Nanobody mutations against a PfkB-family carbohydrate kinase domain, one trial at a time

The patch of target that this nanobody covers is mostly loops, with helix residues beside them and a short stretch of strand. It is mixed in character: small residues such as alanine, serine and glycine sit among arginines and acidic side chains, with a few greasy spots between them. The target is the carbohydrate kinase PfkB domain-containing protein from Xanthomonadaceae; enzymes of this family typically phosphorylate sugars and related small molecules. Nobody has measured binding here: the structures and the effects of the mutations all come from a structure prediction model.

Target sequence: MIAEPSNEPTGTGGIYVDAHGRNTIVIGAGANSVLSAAFVDNQRALVASSGVLLAQLESPAETIESALALARECGVLTVLNAAPANAPTSIGLLKLSDVLTPNETEFAALLGRHVGERINADDVAALDGNTLHSLCRKLLPGGTVVVTLGSVGAFISHAEEQLRGDTAAHYRVGAESAQTVDTTGAGDAFNGALVASLAQAPTASFITHVRFATRYAARSTEVEGAATSMPRMVPEPAV
Starting nanobody sequence: DVQLVESGGGLVQPGGSLRLSCAASESILAKGQRAWYRQGPGEQRELVAVIPAGKKAFYADSVKGRFTISRDNAKNMVYLLMSNLRPEDTAVYYCNRQGSKPWGQGTQVTVSS

Backbone model:
């Protein structure tokens, strides 16, 4: 008897497929120290069947680079959660990202490291949209930057020829109201929801995916220990 | 770098059909996700259809039911069969993987009576 496919996360070295078997791979949660570049390369068929690959910076840089490069070879959208802020990065690593999702602290760190701009993280949300857009274009000329702004929401900056179905190259999405209990894991909730939505509705505009992710992240702050108790949600259908 | 080359465009009357082709230079990337975009005069490039590796296709609402994306992995080809064409389908059609540079030359489709 041949083993049947599972709808549960595989758990193989920190690579996860969501419970619905949708085309999302998440790298970096749980088992980062054992995940190798060679193991990722051996997962070529799994990656190729995915619509989106999400990585974060708690795994070894070589492993993250291998996963992102493989995804791009397969035509899979790459999303890099730039957490934590002090993780080493290179321009080469950033270029492997189609979408980069820093928070205010991570954004400031990346700007200082790769652009030579000194911005206080506390000031990011107050910068005007044209200034934020210019900084995002310098940081990631060929990809979309989503700067999460906590209770203020998110700022989106697209590359000039890559609006991903949006009508504007940059804009803000306001935060959803929530009865906040615990903000732990809100960034992980945002990234998870964003990539699930991107994988399930690739023809929808990017702002649709961001609005979903913003709502999901707000809901995750209503529960203590959000990273371990994230709500289960199906992405909203594309409009 | 894998090159994606579009062909099959032309002039067609309203209600007509065309099949566009997207050739890939390497078989590994021929099996990955492929998408068709189009850009009309004075318009931004828009996503028309997506075929993920081993998954069902997705379509923009404007073409759903009229266009069909398909693939032939043995030939490293992805196709866009366009049926019941309308003047608003007039555009340069591009094949791409992620909607990012580099873009090919595209293939012109003109729907005119």
């Amino acid at each position: 008897m041949i083993a049947e496919p599972s709808n549960e996360p595989t758990g193989t070295g920190g690579i996860y497929v969501d419970a619905h078997g949708r085309n999302t791979i998440v790298i970096g949660a749980g088992a980062n120290s054992v995940l190798s570049a060679a193991f990722v390369d051996n997962q070529r068929a799994l990656v190729a069947s995915s619509g989106v690959l999400l990585a974060q910076l708690e795994s070894p840089a070589e492993t993250i680079e291998s996963a992102l490069a493989l995804a791009r070879e397969c035509g899979v959208l790459t999303v890099l959660n730039a957490a934590p802020a002090n993780a080493p990065t290179s321009i080469g690593l950033l270029k492997l990202s189609d979408v980069l999702t820093p928070n205010e602290t991570e954004f400031a760190a990346l700007l200082g490291r790769h652009v030579g701009e000194r911005i206080n993280a506390d000031d990011v949300a107050a910068l005007d949209g044209n200034t934020l857009h210019s900084l995002c274009r310098k940081l990631l000329p060929g990809g979309t930057v989503v700067v999460t702004l906590g209770s203020v929401g998110a700022f989106i900056s697209h590359a000039e020829e890559q609006l991903r179905g949006d009508t504007a190259a940059h804009y803000r999405v306001g935060a959803e109201s929530a009865q906040t209990v615990d903000t732990t894991g809100a960034g992980d909730a945002f990234n998870g929801a964003l990539v699930a939505s991107l994988a399930q509705a690739p023809t929808a505009s990017f702002i649709t995916h961001v609005r979903f992710a913003t709502r999901y992240a707000a809901r995750s702050t209503e529960v203590e220990g959000a990273a371990t108790s994230m709500p289960r949600m199906v992405p909203e259908p594309a409009v | 770098d894998v090159q994606l080359v579009e062909s099959g465009g032309g002039l067609v009357q309203p209600g007509g059909s065309l099949r566009l082709s997207c050739a890939a230079s390497e078989s590994i990337l021929a099996k990955g996700q492929r998408a068709w975009y189009r850009q009309g005069p004075g318009e931004q490039r828009e996503l028309v259809a997506v075929i993920p590796a081993g998954k069902k296709a997705f379509y923009a609402d404007s073409v759903k039911g009229r266009f069909t994306i398909s693939r032939d992995n043995a030939k490293n080809m992805v196709y866009l069969l366009m049926s019941n064409l309308r003047p608003e389908d007039t555009a340069v059609y591009y094949c791409n993987r992620q909607g990012s540079k580099p873009w090919g030359q595209g293939t012109q489709v003109t729907v005119s009576s």

Residues are numbered sequentially along each chain, not by an antibody scheme. Each mutation is made on the parent sequence, meaning the best design so far, and is kept only if it is predicted to improve on it.

1. Trial 1 is F58Y, in CDR2 of the nanobody. The model does not settle on a placement for the starting design, so no contacts can be assigned to F58. The mutation is predicted to be deleterious, and F58 stays. Y58 has no reliable placement either, so the contacts cannot say why adding a hydroxyl to this aromatic ring would hurt.

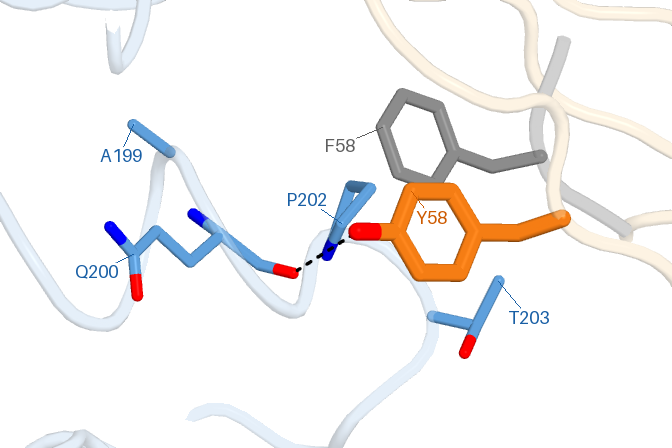
Close-up of F58Y, with the old side chain in gray, the new one in orange and target residues A199, Q200, P202 and T203 in blue. Dashes in these pictures mark polar contacts in a single prediction; the description keeps to bonds found in a majority of the models.

2. Trial 2 moves to CDR3 with Q98D, which swaps a neutral amide for a shorter, negatively charged side chain. Q98 has no dependable contacts in the parent sequence, which is still the starting design. The result is a predicted loss, so Q98 is retained. The variant's pose is also uncertain. The target's own D98 is in this region, and repulsion between like charges may contribute, but no modelled contact confirms it.

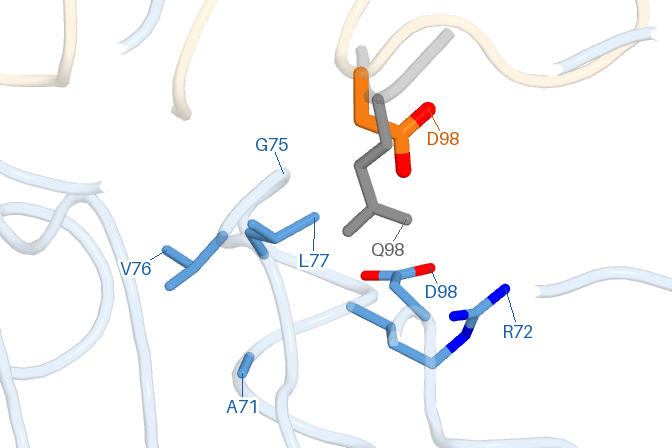
Close-up of Q98D, with target residues A71, R72, G75, V76, L77 and D98 in blue.

3. Trial 3 is G32S, in CDR1. G32 has no side chain and, as before, no contacts that can be trusted. With serine the design is expected to be a stronger binder, and S32 joins the parent sequence. S32 now rests against the target's C74. A likely reason is that serine is large enough to add a contact there while still being small.

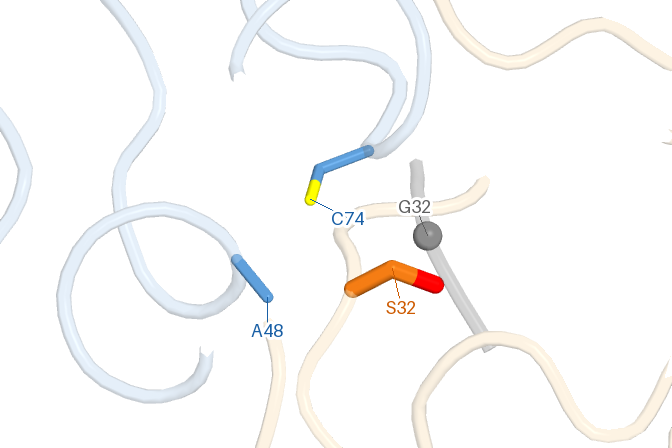
Close-up of G32S, with target residues A48 and C74 in blue.

4. Trial 4 stays at that position with S32L, replacing the serine that touches C74 with a larger, greasy side chain. The predicted loss is large, and S32 is kept. The model no longer gives a reliable placement, so L32 has no contacts to compare. Leucine's extra bulk may be too much for this spot, though that is only an inference.

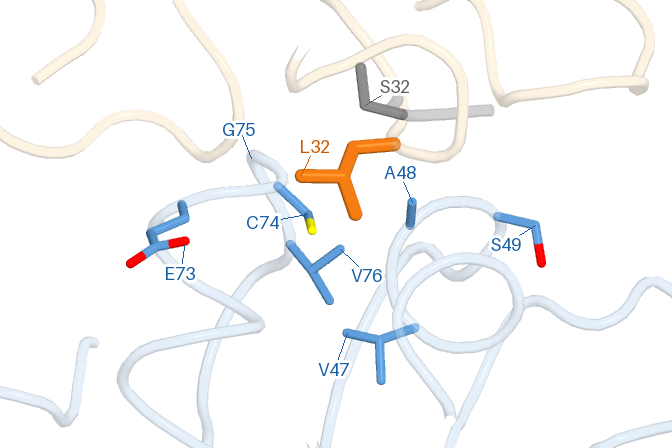
Close-up of S32L, the variant laid onto the earlier design's pose, with target residues V47, A48, S49, E73, C74, G75 and V76 in blue.

5. Trial 5 returns to CDR2 with F58D. In the current parent sequence, F58 lies against the target's P202, a contact between two nonpolar side chains. The aspartate variant is expected to be a weaker binder, so F58 remains. Confidence in the pose is lost as well. Putting a charge where a greasy ring met a proline probably removes a favorable contact and offers nothing in return.

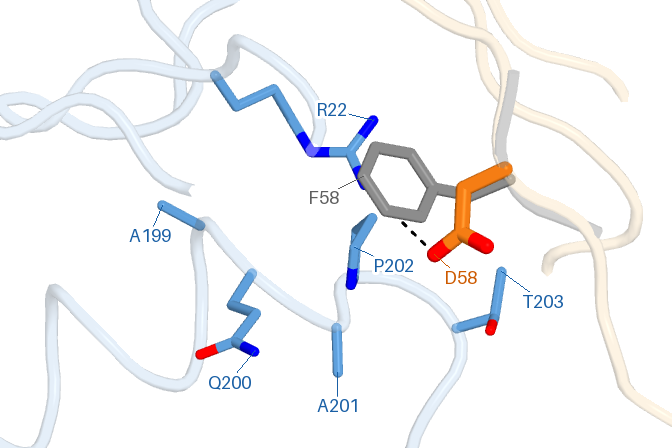
Close-up of F58D, with target residues R22, A199, Q200, A201, P202 and T203 in blue.

6. Trial 6 is P52Q, also in CDR2. P52 makes no lasting contact with the target. This mutation is predicted to be beneficial, and Q52 enters the parent sequence. The new side chain comes near N23, S49, S50 and G51, but only at the margin. A polar amide plausibly suits these largely polar neighbors better than proline does, although such light contacts explain the gain only in part.

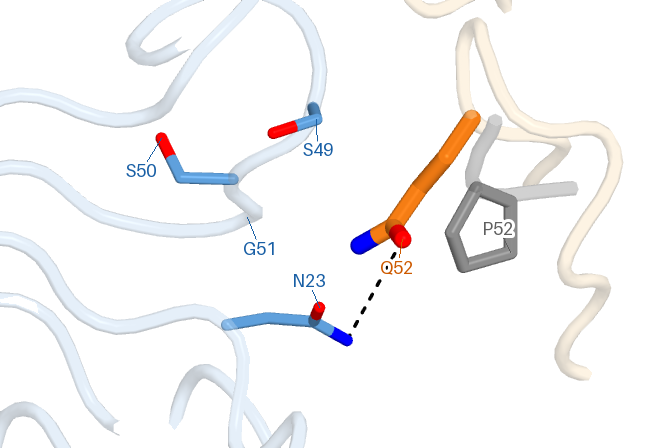
Close-up of P52Q, with target residues N23, S49, S50 and G51 in blue.

7. Trial 7 is S100R, in CDR3. S100 only grazes the target's R72. The change brings a large predicted gain, and R100 is carried forward. Its side chain hydrogen-bonds to the backbone of R72 and V76, lies along R72, and forms a salt bridge with the target's D98. Nearby, L29 of the nanobody gains contacts with E73 and C74, while Q33 loses a side-chain hydrogen bond to the backbone of G75 and Q98 loses its contact with G75's surface. The opposite charge of D98 probably helps to offset having two arginines, R100 and R72, close together.

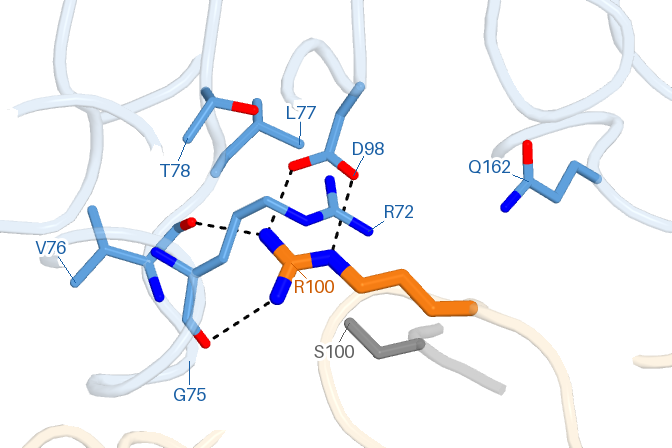
Close-up of S100R, with target residues R72, G75, V76, L77, T78, D98 and Q162 in blue.

8. Trial 8 tests Q98P. In the parent sequence, the side chain of Q98 hydrogen-bonds to the backbone of G75 and also lies against V76 and L77. With proline the modelled interaction gets much weaker, and Q98 is kept. P98 touches only G75. Elsewhere, I28 reaches R44 and Q33 regains its bond to the backbone of G75, but L29 lets go of E73 and C74. Proline's side chain cannot form the hydrogen bond that glutamine's does, which likely accounts for part of the loss.

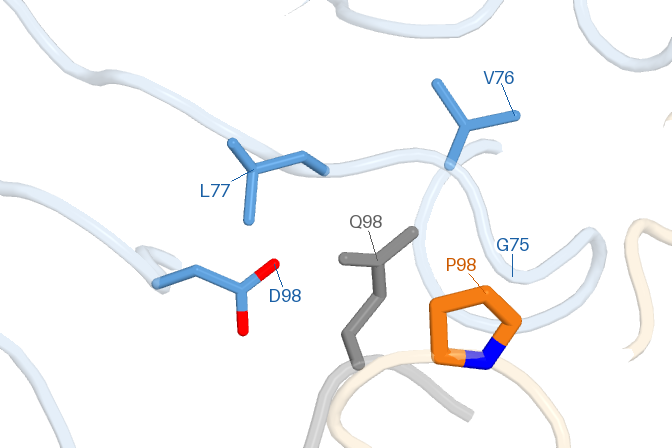
Close-up of Q98P, with target residues G75, V76, L77 and D98 in blue.

9. Trial 9 is Q33R, in CDR1. Q33 pairs backbone to backbone with C74 and sits against G75. Arginine here is predicted to be deleterious, so Q33 stays. Yet R33 keeps both of those contacts, and nothing else in the modelled interface visibly changes. The contacts do not explain this result.

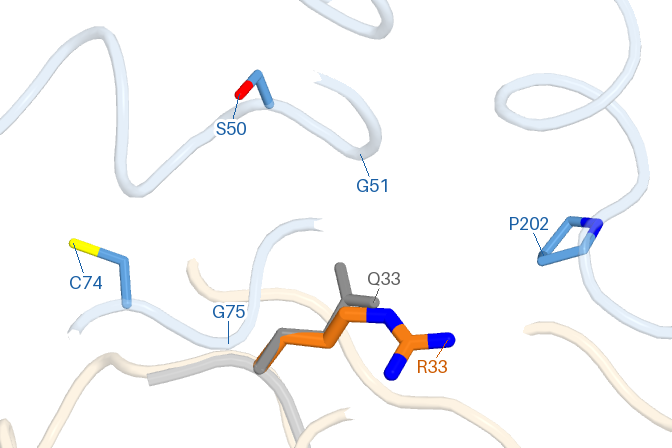
Close-up of Q33R, with target residues S50, G51, C74, G75 and P202 in blue.

10. Trial 10 is R100N, which takes away the long charged side chain that bonds to the backbone of R72 and V76 and pairs with the target's D98. A large predicted loss follows, and R100 remains. N100 hydrogen-bonds to Q162 instead. Q33 regains its bond to the backbone of G75 and Q98 touches G75 again, while L29 loses C74. Asparagine is polar but shorter and uncharged, so it cannot replace the salt bridge.

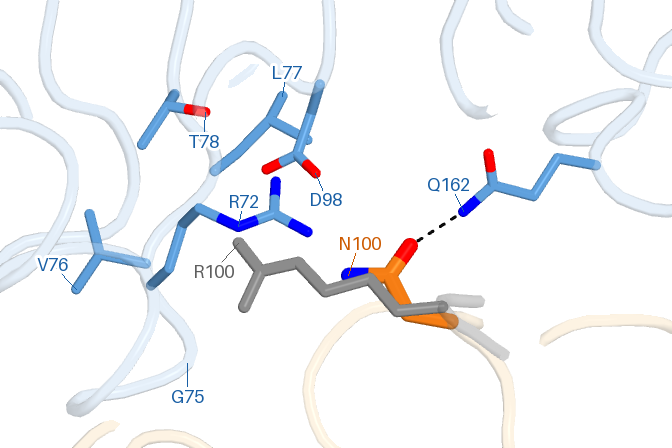
Close-up of R100N, with target residues R72, G75, V76, L77, T78, D98 and Q162 in blue.

11. Trial 11 is Y59V, in CDR2. The contact made by Y59 is a hydrogen bond from its backbone to T203, not from its ring. The mutation is predicted to be neutral, and the parent sequence is left as it was. V59 shows only a faint contact with T203, without the hydrogen bond. That bond therefore seems to carry little weight in the prediction.

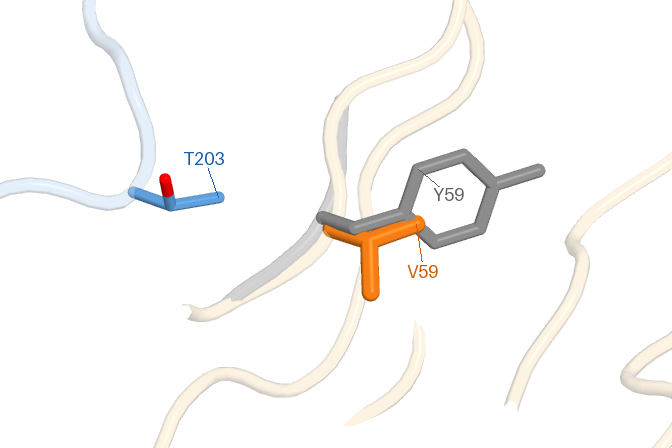
Close-up of Y59V, with target residue T203 in blue.

12. Trial 12 is G99P, in CDR3, where the backbone of G99 hydrogen-bonds to Q162. The predicted strength is essentially unchanged, so G99 is retained. P99 keeps the backbone bond, and Q33 gains one from its side chain to the backbone of G75. Keeping the main contact fits with a neutral result.

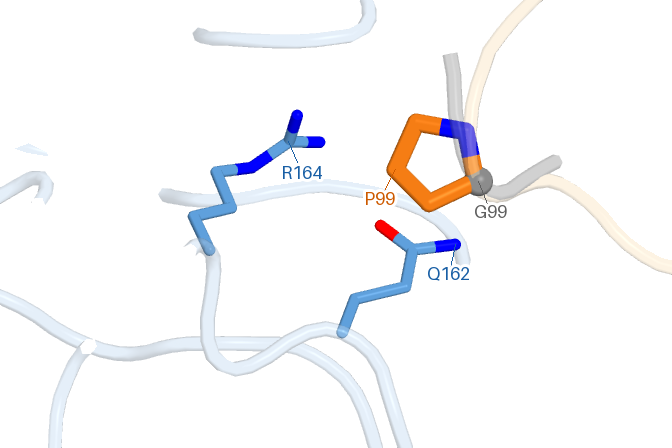
Close-up of G99P, with target residues Q162 and R164 in blue.

13. Trial 13 is R100I, a greasy replacement for the arginine that holds the backbone of R72 and V76 and the side chain of D98. The variant is expected to be a far weaker binder, and R100 stays in place. I100 still lies against R72, but the hydrogen bonds and salt bridge are gone. Q33 and Q98 pick up contacts with G75, while Q98 loses V76 and L29 loses both E73 and C74. Nonpolar contact alone does not appear to make up for the missing charge and polarity.

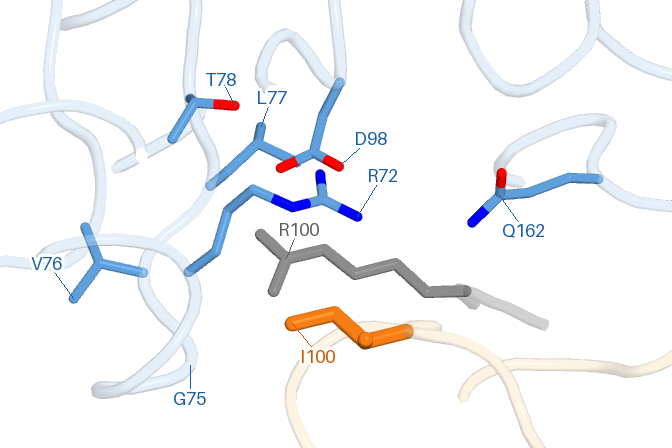
Close-up of R100I, with target residues R72, G75, V76, L77, T78, D98 and Q162 in blue.

14. Trial 14 is Y59F, which removes only the hydroxyl from the residue whose backbone bonds to T203. No real change is predicted, and Y59 is kept. F59 holds the same backbone bond. R97 gains a side-chain hydrogen bond to the backbone of R72, while L29 loses C74. The hydroxyl made no listed contact, so its removal would be expected to matter little.

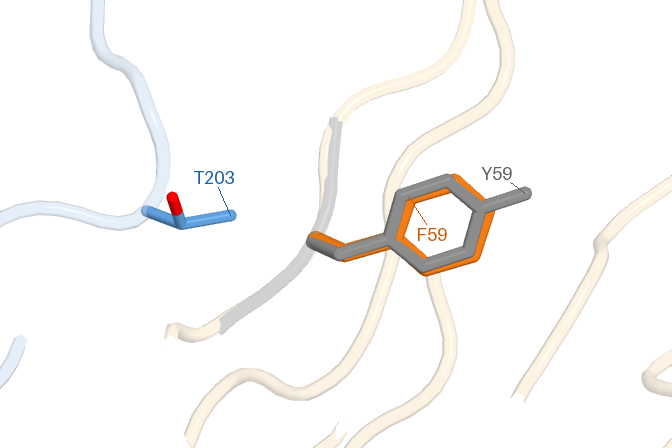
Close-up of Y59F, with target residue T203 in blue.

The overall best is the parent sequence left after trial 7, which carries G32S, P52Q and S100R. It is predicted to be a much stronger binder than the starting design, and its modelled interface is confident.

Final nanobody sequence: DVQLVESGGGLVQPGGSLRLSCAASESILAKSQRAWYRQGPGEQRELVAVIQAGKKAFYADSVKGRFTISRDNAKNMVYLLMSNLRPEDTAVYYCNRQGRKPWGQGTQVTVSS

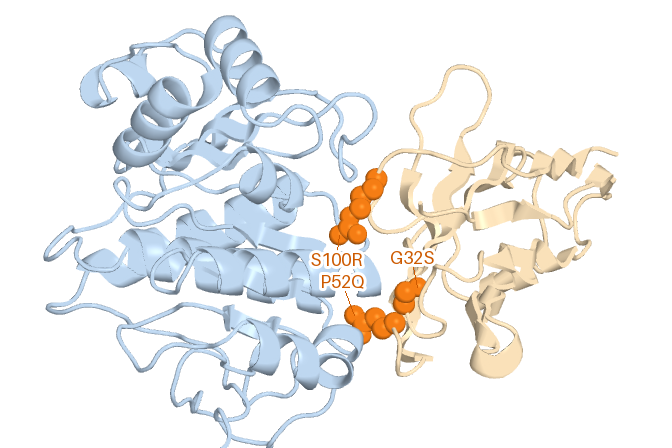
The whole final complex, with the target in pale blue, the nanobody in pale orange, and the side chains that differ from the start as orange spheres.

What does this target want from a binder? The predictions favor a CDR3 centered on position 100, where a long, positively charged side chain can reach the backbone of R72 and V76 and pair with D98; serine, asparagine and isoleucine all do clearly worse there. Position 98 favors a neutral side chain that can hydrogen-bond, as glutamine does with G75, over aspartate or proline. At position 32, a small serine beside C74 is preferred to glycine and, by a wide margin, to leucine. Position 58 favors phenylalanine against P202; avoid a charge there, and note that even tyrosine is predicted to be worse, for reasons that remain unclear. Glutamine at 52 is modestly supported near N23 and S50. Keep glutamine at 33 rather than arginine, even though the contacts don't show why. Positions 59 and 99 look tolerant of the few changes tried, so they may be places to adjust other properties.